Mutating an antibody Fv against Phage Tail Protein X

The target is Phage Tail Protein X from Pseudovibrio: MSTKITVTGEGITLDLLLVRVHGWKGQDLITEALSLNPGIAAEGALLTAGREVLIPDMPSETTTTPEPTIDLFG

The starting Fv, with its heavy (H:) and light (L:) chains each numbered sequentially: VH: QVQLVQSGAEVRKPGASVKVSCKASGDSFSKYVYSWVRQAPGQGLEWMGSILLSFGHIAYAQKFQGRVTITADESTSTAYMELSSLRSEDTAIYYCARLGGDSLTADSWGKGTLVTVSS VL: DIQMTQSPSTLSASIGDRVTITCRASEGIYNLLAWYQQKPGKAPKLLIYKASTLQSGAPSRFSGSGSGTDFTLTISSLQPDDFATYYCQQLLSNPETFGGGTKLEIK

Predicted structure:
């Protein structure tokens, strides 16, 4: 899934936007972000104000730790 | 943990320039992102600009158009802000802040540099 | 530029009160908002980032909520150390504008 963000202001690059949304781990999504936004690399490093950009979601962390079971016989 | 050490207080006359330094102590050289924020006496915080070396970009607030220059020296881990054509309304405390952690927010701040512009 | 409007500009409250400070962006900023605390003579201190994530080391009585244009900082039970000025900042676009501040005073 992805989040649509409309670029506002100046000085915004795709990798900067990824890091703003996801933190430094967002850099790992650059290849996926390029594939979600066909042609965006050809537009230059700086994104134009008004450009809609699809930002990939971070892969889910699926670590769910059950509450520890209390030993009823202890 | 980064400490940001800013240069000392400055007094300038109108029309002059001032250059404030901000030396980072710590181990985050490759993620060098700094913002400059000023605060006039009794007033709120005002973003002036950021140098985003990790992203190859420098951004300035339009209000300071043509008067502010932000630079960095990676070899000394020092960011600089130079403000030219000073006016009395430029009297303020100038903070440097590092955008770090797992977000690009200002989680470390220098103590500020008082710049006084007076005749 | 995205304008950030904080309210109230001044708030008087007593120790133990639940305090709510609001911040409104002139355009949608998603969750890209930070809250800072500033005491007189000191640099600002980050409290909340991404609208609702508590900064490491910040007291758990602080919480943030909101997305889009309307954001809230809440202090669940006001302590003496909390009398300060609070600022929001949007982080979507340049300039990365701050709100005008909310001065929290003892009643």
């Amino acid at each position: 899934m992805s989040t649509k963000i409309t670029v506002t202001g100046e000085g915004i690059t795709l990798d900067l936007l990824l890091v703003r949304v996801h933190g430094w781990k967002g850099q790992d999504l650059i290849t996926e972000a390029l594939s979600l936004n066909p042609g965006i690399a050809a537009e230059g490093a700086l994104l134009t104000a008004g450009r809609e950009v699809l930002i990939p979601d971070m892969p889910s962390e699926t670590t769910t730790t059950p509450e520890p079971t209390i030993d009823l016989f202890g | 943990q980064v400490q940001l050490v800013q240069s000392g207080a400055e007094v300038r006359k109108p029309g002059a320039s001032v250059k404030v330094s901000c030396k980072a102590s710590g181990d985050s050289f490759s993620k060098y992102v700094y913002s400059w924020v000023r605060q006039a006496p009794g007033q709120g915080l005002e973003w002036m600009g950021s140098i985003l070396l990790s992203f190859g970009h420098i951004a300035y607030a339009q209000k300071f158009q043509g008067r502010v220059t932000i630079t960095a020296d990676e070899s000394t881990s020092t960011a600089y802000m130079e403000l030219s054509s000073l006016r009395s309304e430029d009297t303020a405390i100038y903070y440097c802040a590092r955008l770090g952690g797992d977000s690009l927010t200002a989680d470390s701040w220098g103590k500020g540099t008082l710049v006084t512009v007076s005749s | 530029d995205i304008q950030m409007t904080q309210s109230p500009s001044t708030l008087s409250a007593s120790i133990g009160d639940r305090v709510t400070i609001t911040c409104r962006a002139s355009e949608g900023i998603y969750n890209l908002l930070a809250w800072y605390q500033q005491k007189p003579g000191k640099a600002p201190k980050l409290l909340i980032y991404k609208a609702s994530t508590l900064q490491s080391g910040a007291p758990s009585r602080f919480s943030g909520s909101g997305s889009g244009t309307d954001f809230t900082l809440t202090i669940s039970s006001l302590q003496p150390d909390d009398f300060a000025t609070y600022y929001c900042q949007q982080l979507l676009s340049n300039p990365e504008t701050f709100g005008g501040g909310t001065k929290l005073e003892i009643k």

All structures and effects on binding here are a prediction model's presumably reasonable guesses, not measurements.

The first trial changed H:Lys31 to Asn and H:His57 to Phe, and came out far behind the starting design in the prediction. The lysine had only grazed target Trp24, and the histidine target Gly11 and Leu46 (unprefixed residues are always the target's). The variant could not be placed reliably, and such marginal contacts hardly explain the drop.

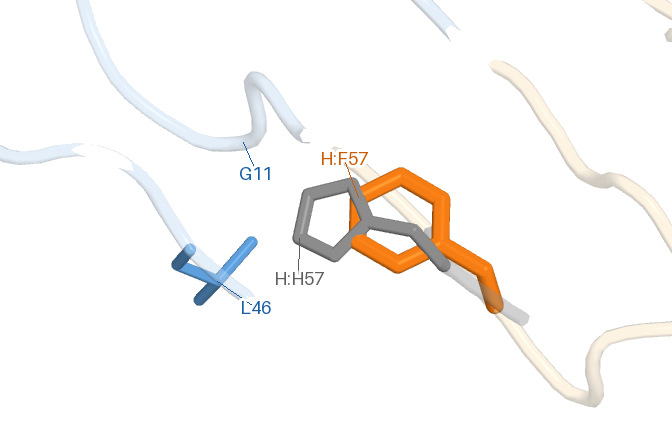
H:His57 to Phe near Gly11 and Leu46, overlaid on the earlier pose, with the old side chain gray, the new one orange and target residues blue. In every panel, a dashed line is a polar contact in that particular model; the text goes by what most predictions agree on, which may be fewer bonds.

Trial 2, H:Asp102 to Asn with L:Ser93 to Arg, sharply decreased predicted affinity. The aspartate had brushed His22, Gly23 and Trp24, while the serine had rested against Thr8 and hydrogen-bonded to it. No dependable pose emerged. A long, positive arginine may fit poorly here, near the target's own Arg20.

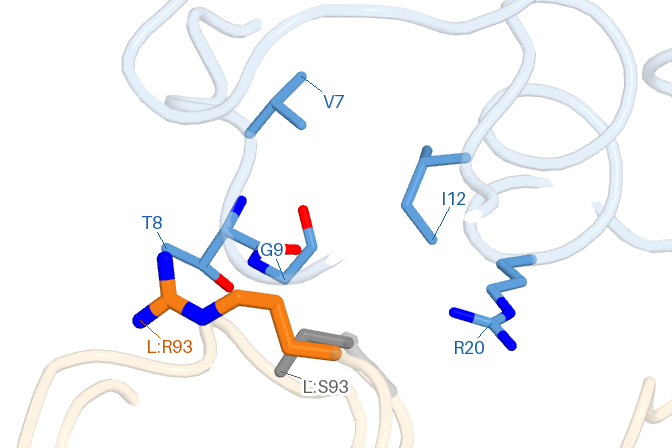
L:Ser93 to Arg, overlaid on the earlier pose, with Thr8, Ile12 and Arg20.

With H:Gly100 to Asn and L:Tyr30 to Asp, trial 3 was expected to be a much weaker binder. The glycine had lain at the edge of Trp24. The tyrosine had covered Ile5 and hydrogen-bonded to the backbone of Lys4 and Thr6, a combination a short, charged aspartate is unlikely to reproduce. The variant's pose was uncertain.

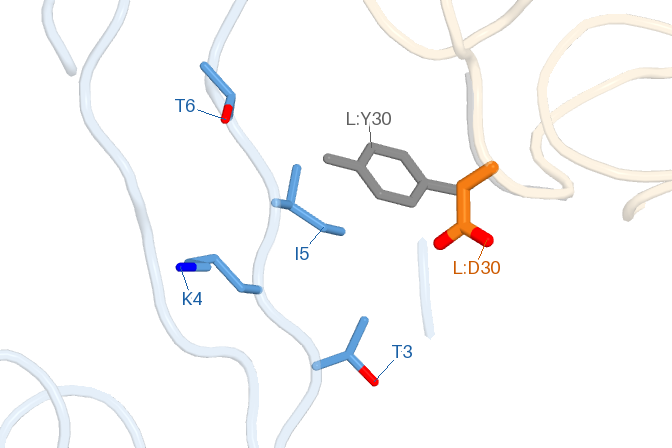
L:Tyr30 to Asp, overlaid on the earlier pose, beside Lys4, Ile5 and Thr6.

Trial 4 changed H:Gly100 to Ile and L:Tyr30 to Asn, and predicted affinity decreased. Again there was no trustworthy pose. Asparagine avoids the charge but still lacks a ring to cover Ile5, and a branched side chain may have strained the glycine's loop.

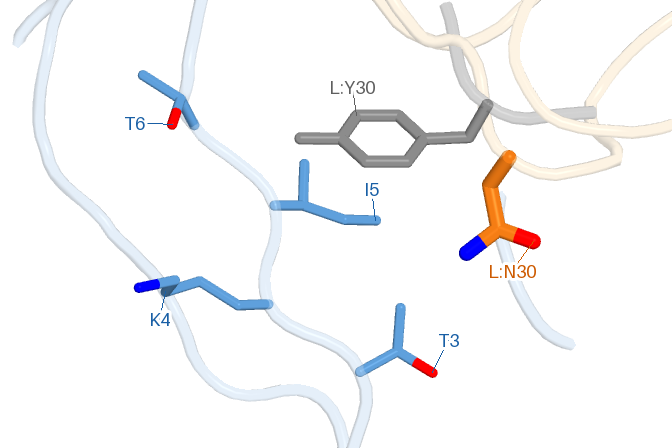
L:Tyr30 to Asn alongside Thr3, Lys4, Ile5 and Thr6.

H:Gly101 to Glu and L:Glu27 to Phe put trial 5 far ahead in the prediction. The new glutamate kept a backbone hydrogen bond to Trp24 and also lay against that residue. The phenylalanine covered Thr6 and Thr8, where the old side chain had only skimmed Thr8, and L:Ile2 joined it there. The added packing presumably outweighed the contacts lost from H:Leu52 and H:Phe55 to Leu16 and from H:Leu104 to Trp24. This variant became the parent.

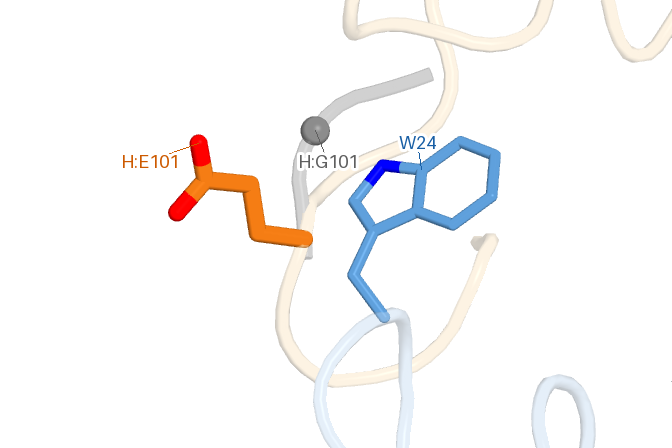
H:Gly101 to Glu next to Trp24.

In trial 6, L:Phe27 to Tyr and L:Leu92 to Gln brought a large decrease in predicted affinity. The parent had used these positions to cover Thr6 and Thr8 and to bond to Arg20 through its backbone. Both replacements are more polar and may be costlier to bury, though without a reliable pose that is a guess.

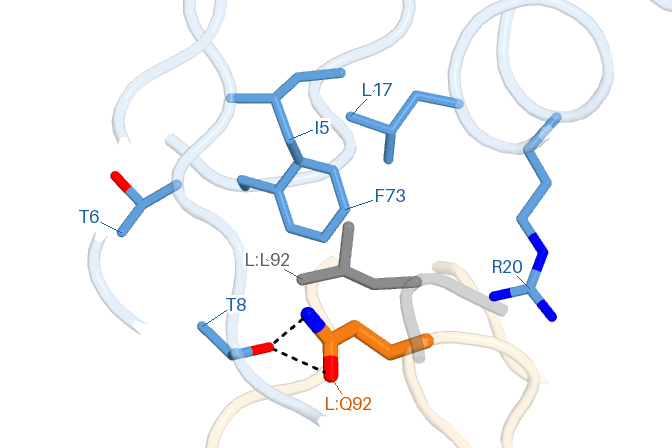
L:Leu92 to Gln among Ile5, Leu17 and Arg20.

Trial 7 paired H:Ser103 to Thr with L:Ser93 to Gln and came out behind in the prediction. The threonine lost the serine's faint contact with Arg20 and Gly23. The glutamine reached beyond the old Thr8 contact, bonding to the backbone of Thr6 and Thr8 and touching Val7 and Ile12. However, H:Glu101 lost its bond to Trp24 and L:Tyr30 shifted from Ile5 to Val21, so the local gains may have come at the expense of the overall fit.

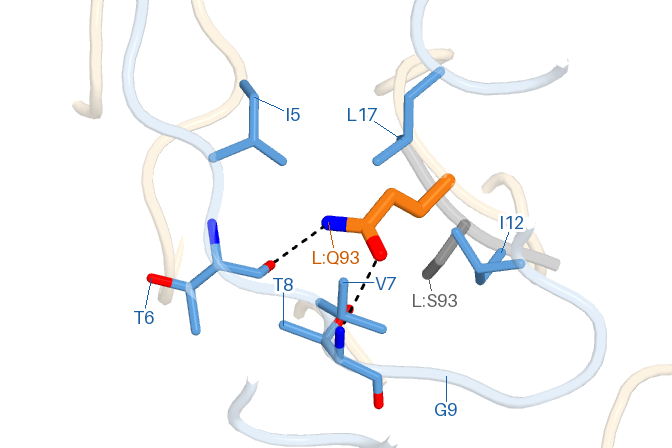
L:Ser93 to Gln with Thr6, Val7, Thr8 and Ile12.

A weaker binder was also expected from trial 8, H:Tyr32 to Leu with H:Glu101 to Trp. The leucine gave up a glancing contact with Trp24, and the tryptophan made the same backbone bond and packing there as glutamate had. The larger ring found no new partner, but the contacts do not explain the decline.

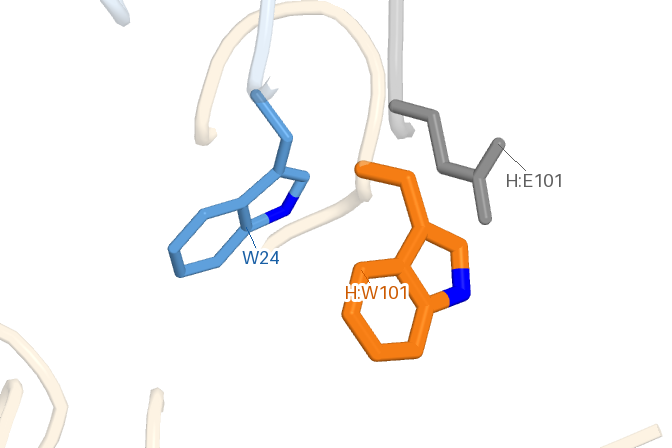
H:Glu101 to Trp beside Trp24.

Predicted affinity increased in trial 9, which changed H:Tyr32 to Ile and L:Ser93 to Ala. The isoleucine had no lasting contact with the target, the alanine sat against Thr8 as serine had, and H:His57 now met Thr13 and Leu16. Since arginine and glutamine had both appeared in losing variants, a small side chain plausibly suits L:93, although neither mutation was tested alone. Both were carried into the new parent.

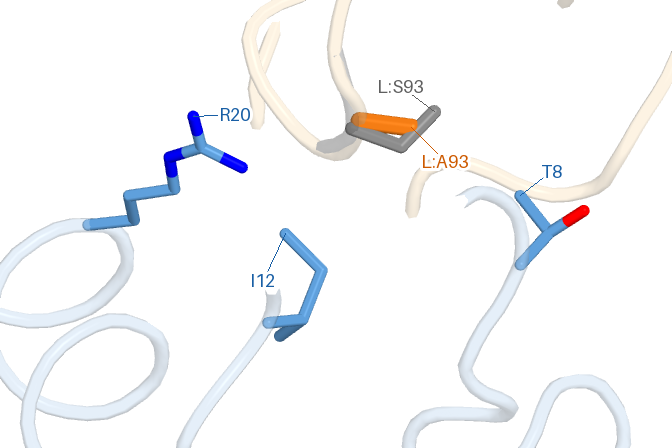
L:Ser93 to Ala with Thr8, Ile12 and Arg20.

Trial 10, H:Lys31 to Leu plus L:Tyr30 to Met, fell far behind in the prediction. Leucine still lay against Trp24, and methionine still reached Thr3 and Ile5. The unchanged partners leave the loss unexplained, though a flexible chain may cover this strand less well than a flat ring.

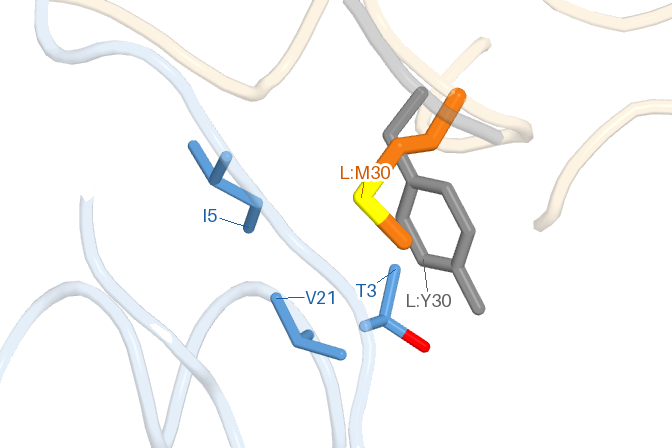
L:Tyr30 to Met near Thr3, Ile5 and Val21.

Changing L:Tyr30 to Lys and L:Leu92 to Met in trial 11 greatly decreased predicted affinity. Lysine kept Thr3 but let go of Ile5, and L:Phe27 lost Thr8. Methionine picked up Ile5 and preserved the backbone bond to Arg20, which apparently did not make up for the looser hold along the strand.

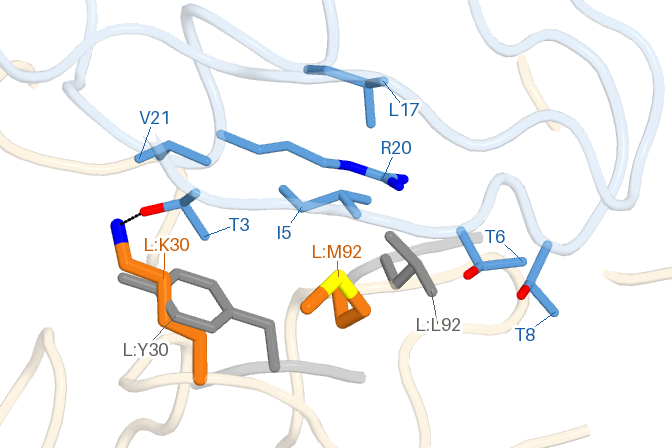
L:Tyr30 to Lys and L:Leu92 to Met with Thr3, Ile5 and Arg20.

Trial 12 combined H:Gly100 to Asn with L:Phe27 to Tyr and was expected to be a far weaker binder. In this parent the glycine backbone had hydrogen-bonded to Trp24, whereas asparagine made no stable contact. Tyrosine still covered Thr6 and Thr8. Nearby, H:Leu52 and H:Phe55 gained packing while H:His57 left Thr13. The lost backbone bond is a plausible cause, but the added hydroxyl cannot be ruled out.

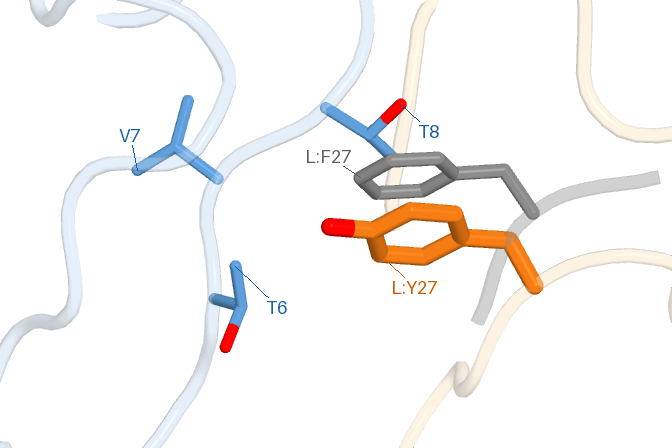
L:Phe27 to Tyr beside Thr6, Val7 and Thr8.

H:Gly100 to Leu and L:Leu92 to Ile left trial 13 behind in the prediction. The isoleucine retained the Arg20 bond and added contact with Ile5. The bond from H:100 to Trp24 vanished again, and H:Lys31 and H:Glu101 stopped packing there, although H:Leu52 moved in. Every replacement of this glycine had been in a losing variant, suggesting that the loop needs its small size or backbone freedom.

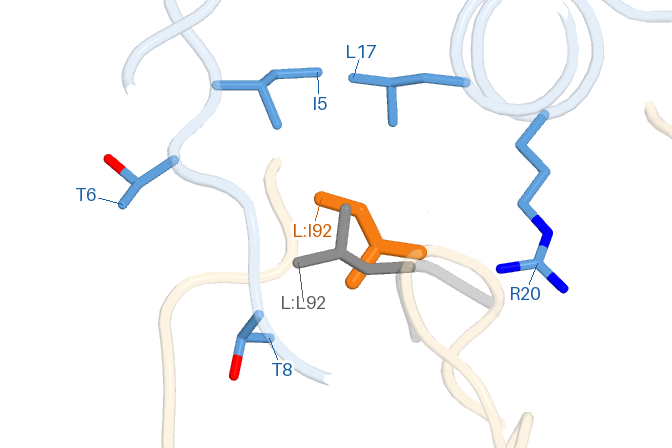
L:Leu92 to Ile with Ile5, Leu17 and Arg20.

For trial 14, H:Phe29 to Leu with H:Ser103 to Pro, predicted affinity decreased steeply. Neither residue at H:29 engaged the target, and proline gave up only the serine's light touch on Arg20 and Gly23. Contacts say little here; the mutations may instead have disturbed the shapes of their loops.

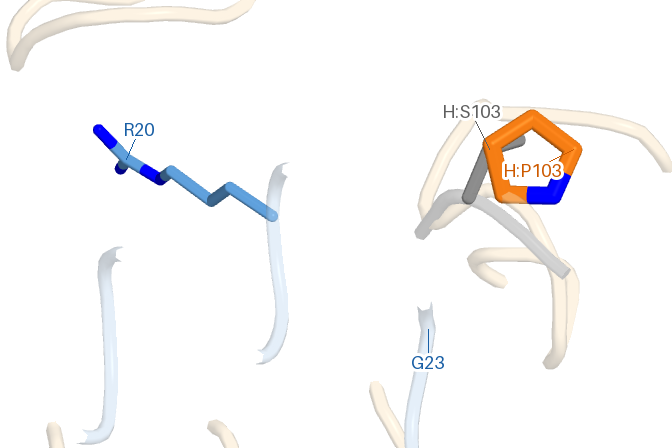
H:Ser103 to Pro near Arg20 and Gly23.

Trial 15 changed H:Phe55 to Leu and L:Leu91 to Ser, and was expected to be a stronger binder. Leucine met Val19, Trp24 and Gln27 just as phenylalanine had, and serine remained at the fringe of Arg20. L:Glu96 gained packing against Arg20, perhaps helped by a smaller neighbor, but that contact had also appeared in losing variants and cannot by itself explain the gain. Both mutations were kept.

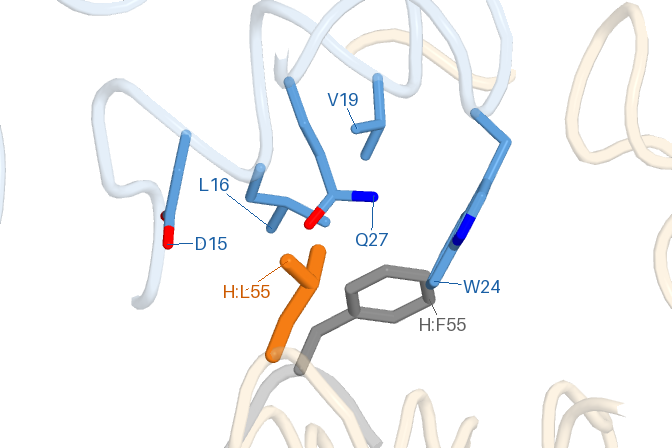
H:Phe55 to Leu with Val19, Trp24 and Gln27.

That variant was the best overall and came out far ahead of the start in the prediction. It carried Ile32, Leu55 and Glu101 in the heavy chain and Phe27, Ser91 and Ala93 in the light chain.

Its sequence was: VH: QVQLVQSGAEVRKPGASVKVSCKASGDSFSKIVYSWVRQAPGQGLEWMGSILLSLGHIAYAQKFQGRVTITADESTSTAYMELSSLRSEDTAIYYCARLGEDSLTADSWGKGTLVTVSS VL: DIQMTQSPSTLSASIGDRVTITCRASFGIYNLLAWYQQKPGKAPKLLIYKASTLQSGAPSRFSGSGSGTDFTLTISSLQPDDFATYYCQQSLANPETFGGGTKLEIK

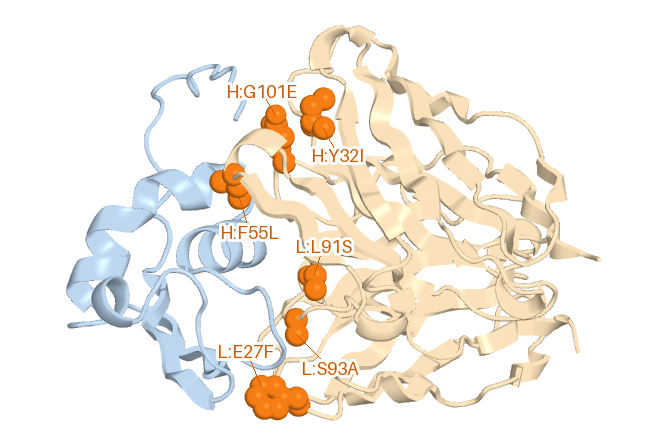
The final complex, with the target pale blue, the binder pale orange and side chains that differ from the start as orange spheres.

For this target, the predictions favored a binder that covered Trp24, the early strand and Arg20 together. Trp24 was surrounded by H:Lys31, H:Val33 and H:Leu55, with a backbone bond from H:Glu101. Leucines at H:55 and H:104 covered Val19, and H:His57 met Leu16. Along the strand, the favored side chains were aromatic, with L:Tyr30 on Thr3 and Ile5 and L:Phe27 on Thr6 and Thr8, joined at Thr8 by L:Ile2 and a small L:Ala93. Arg20 took a salt bridge from the acidic L:Glu96, hydrogen bonds from L:Asn94 and the L:Leu92 backbone, and packing from L:Leu32.

The predictions argued against replacing L:Tyr30, L:Leu92, H:Lys31, H:Gly100 or H:Ser103, adding a hydroxyl to L:Phe27, or putting a long side chain at L:93. Because every trial changed two residues, these are patterns across variants rather than verdicts on single mutations.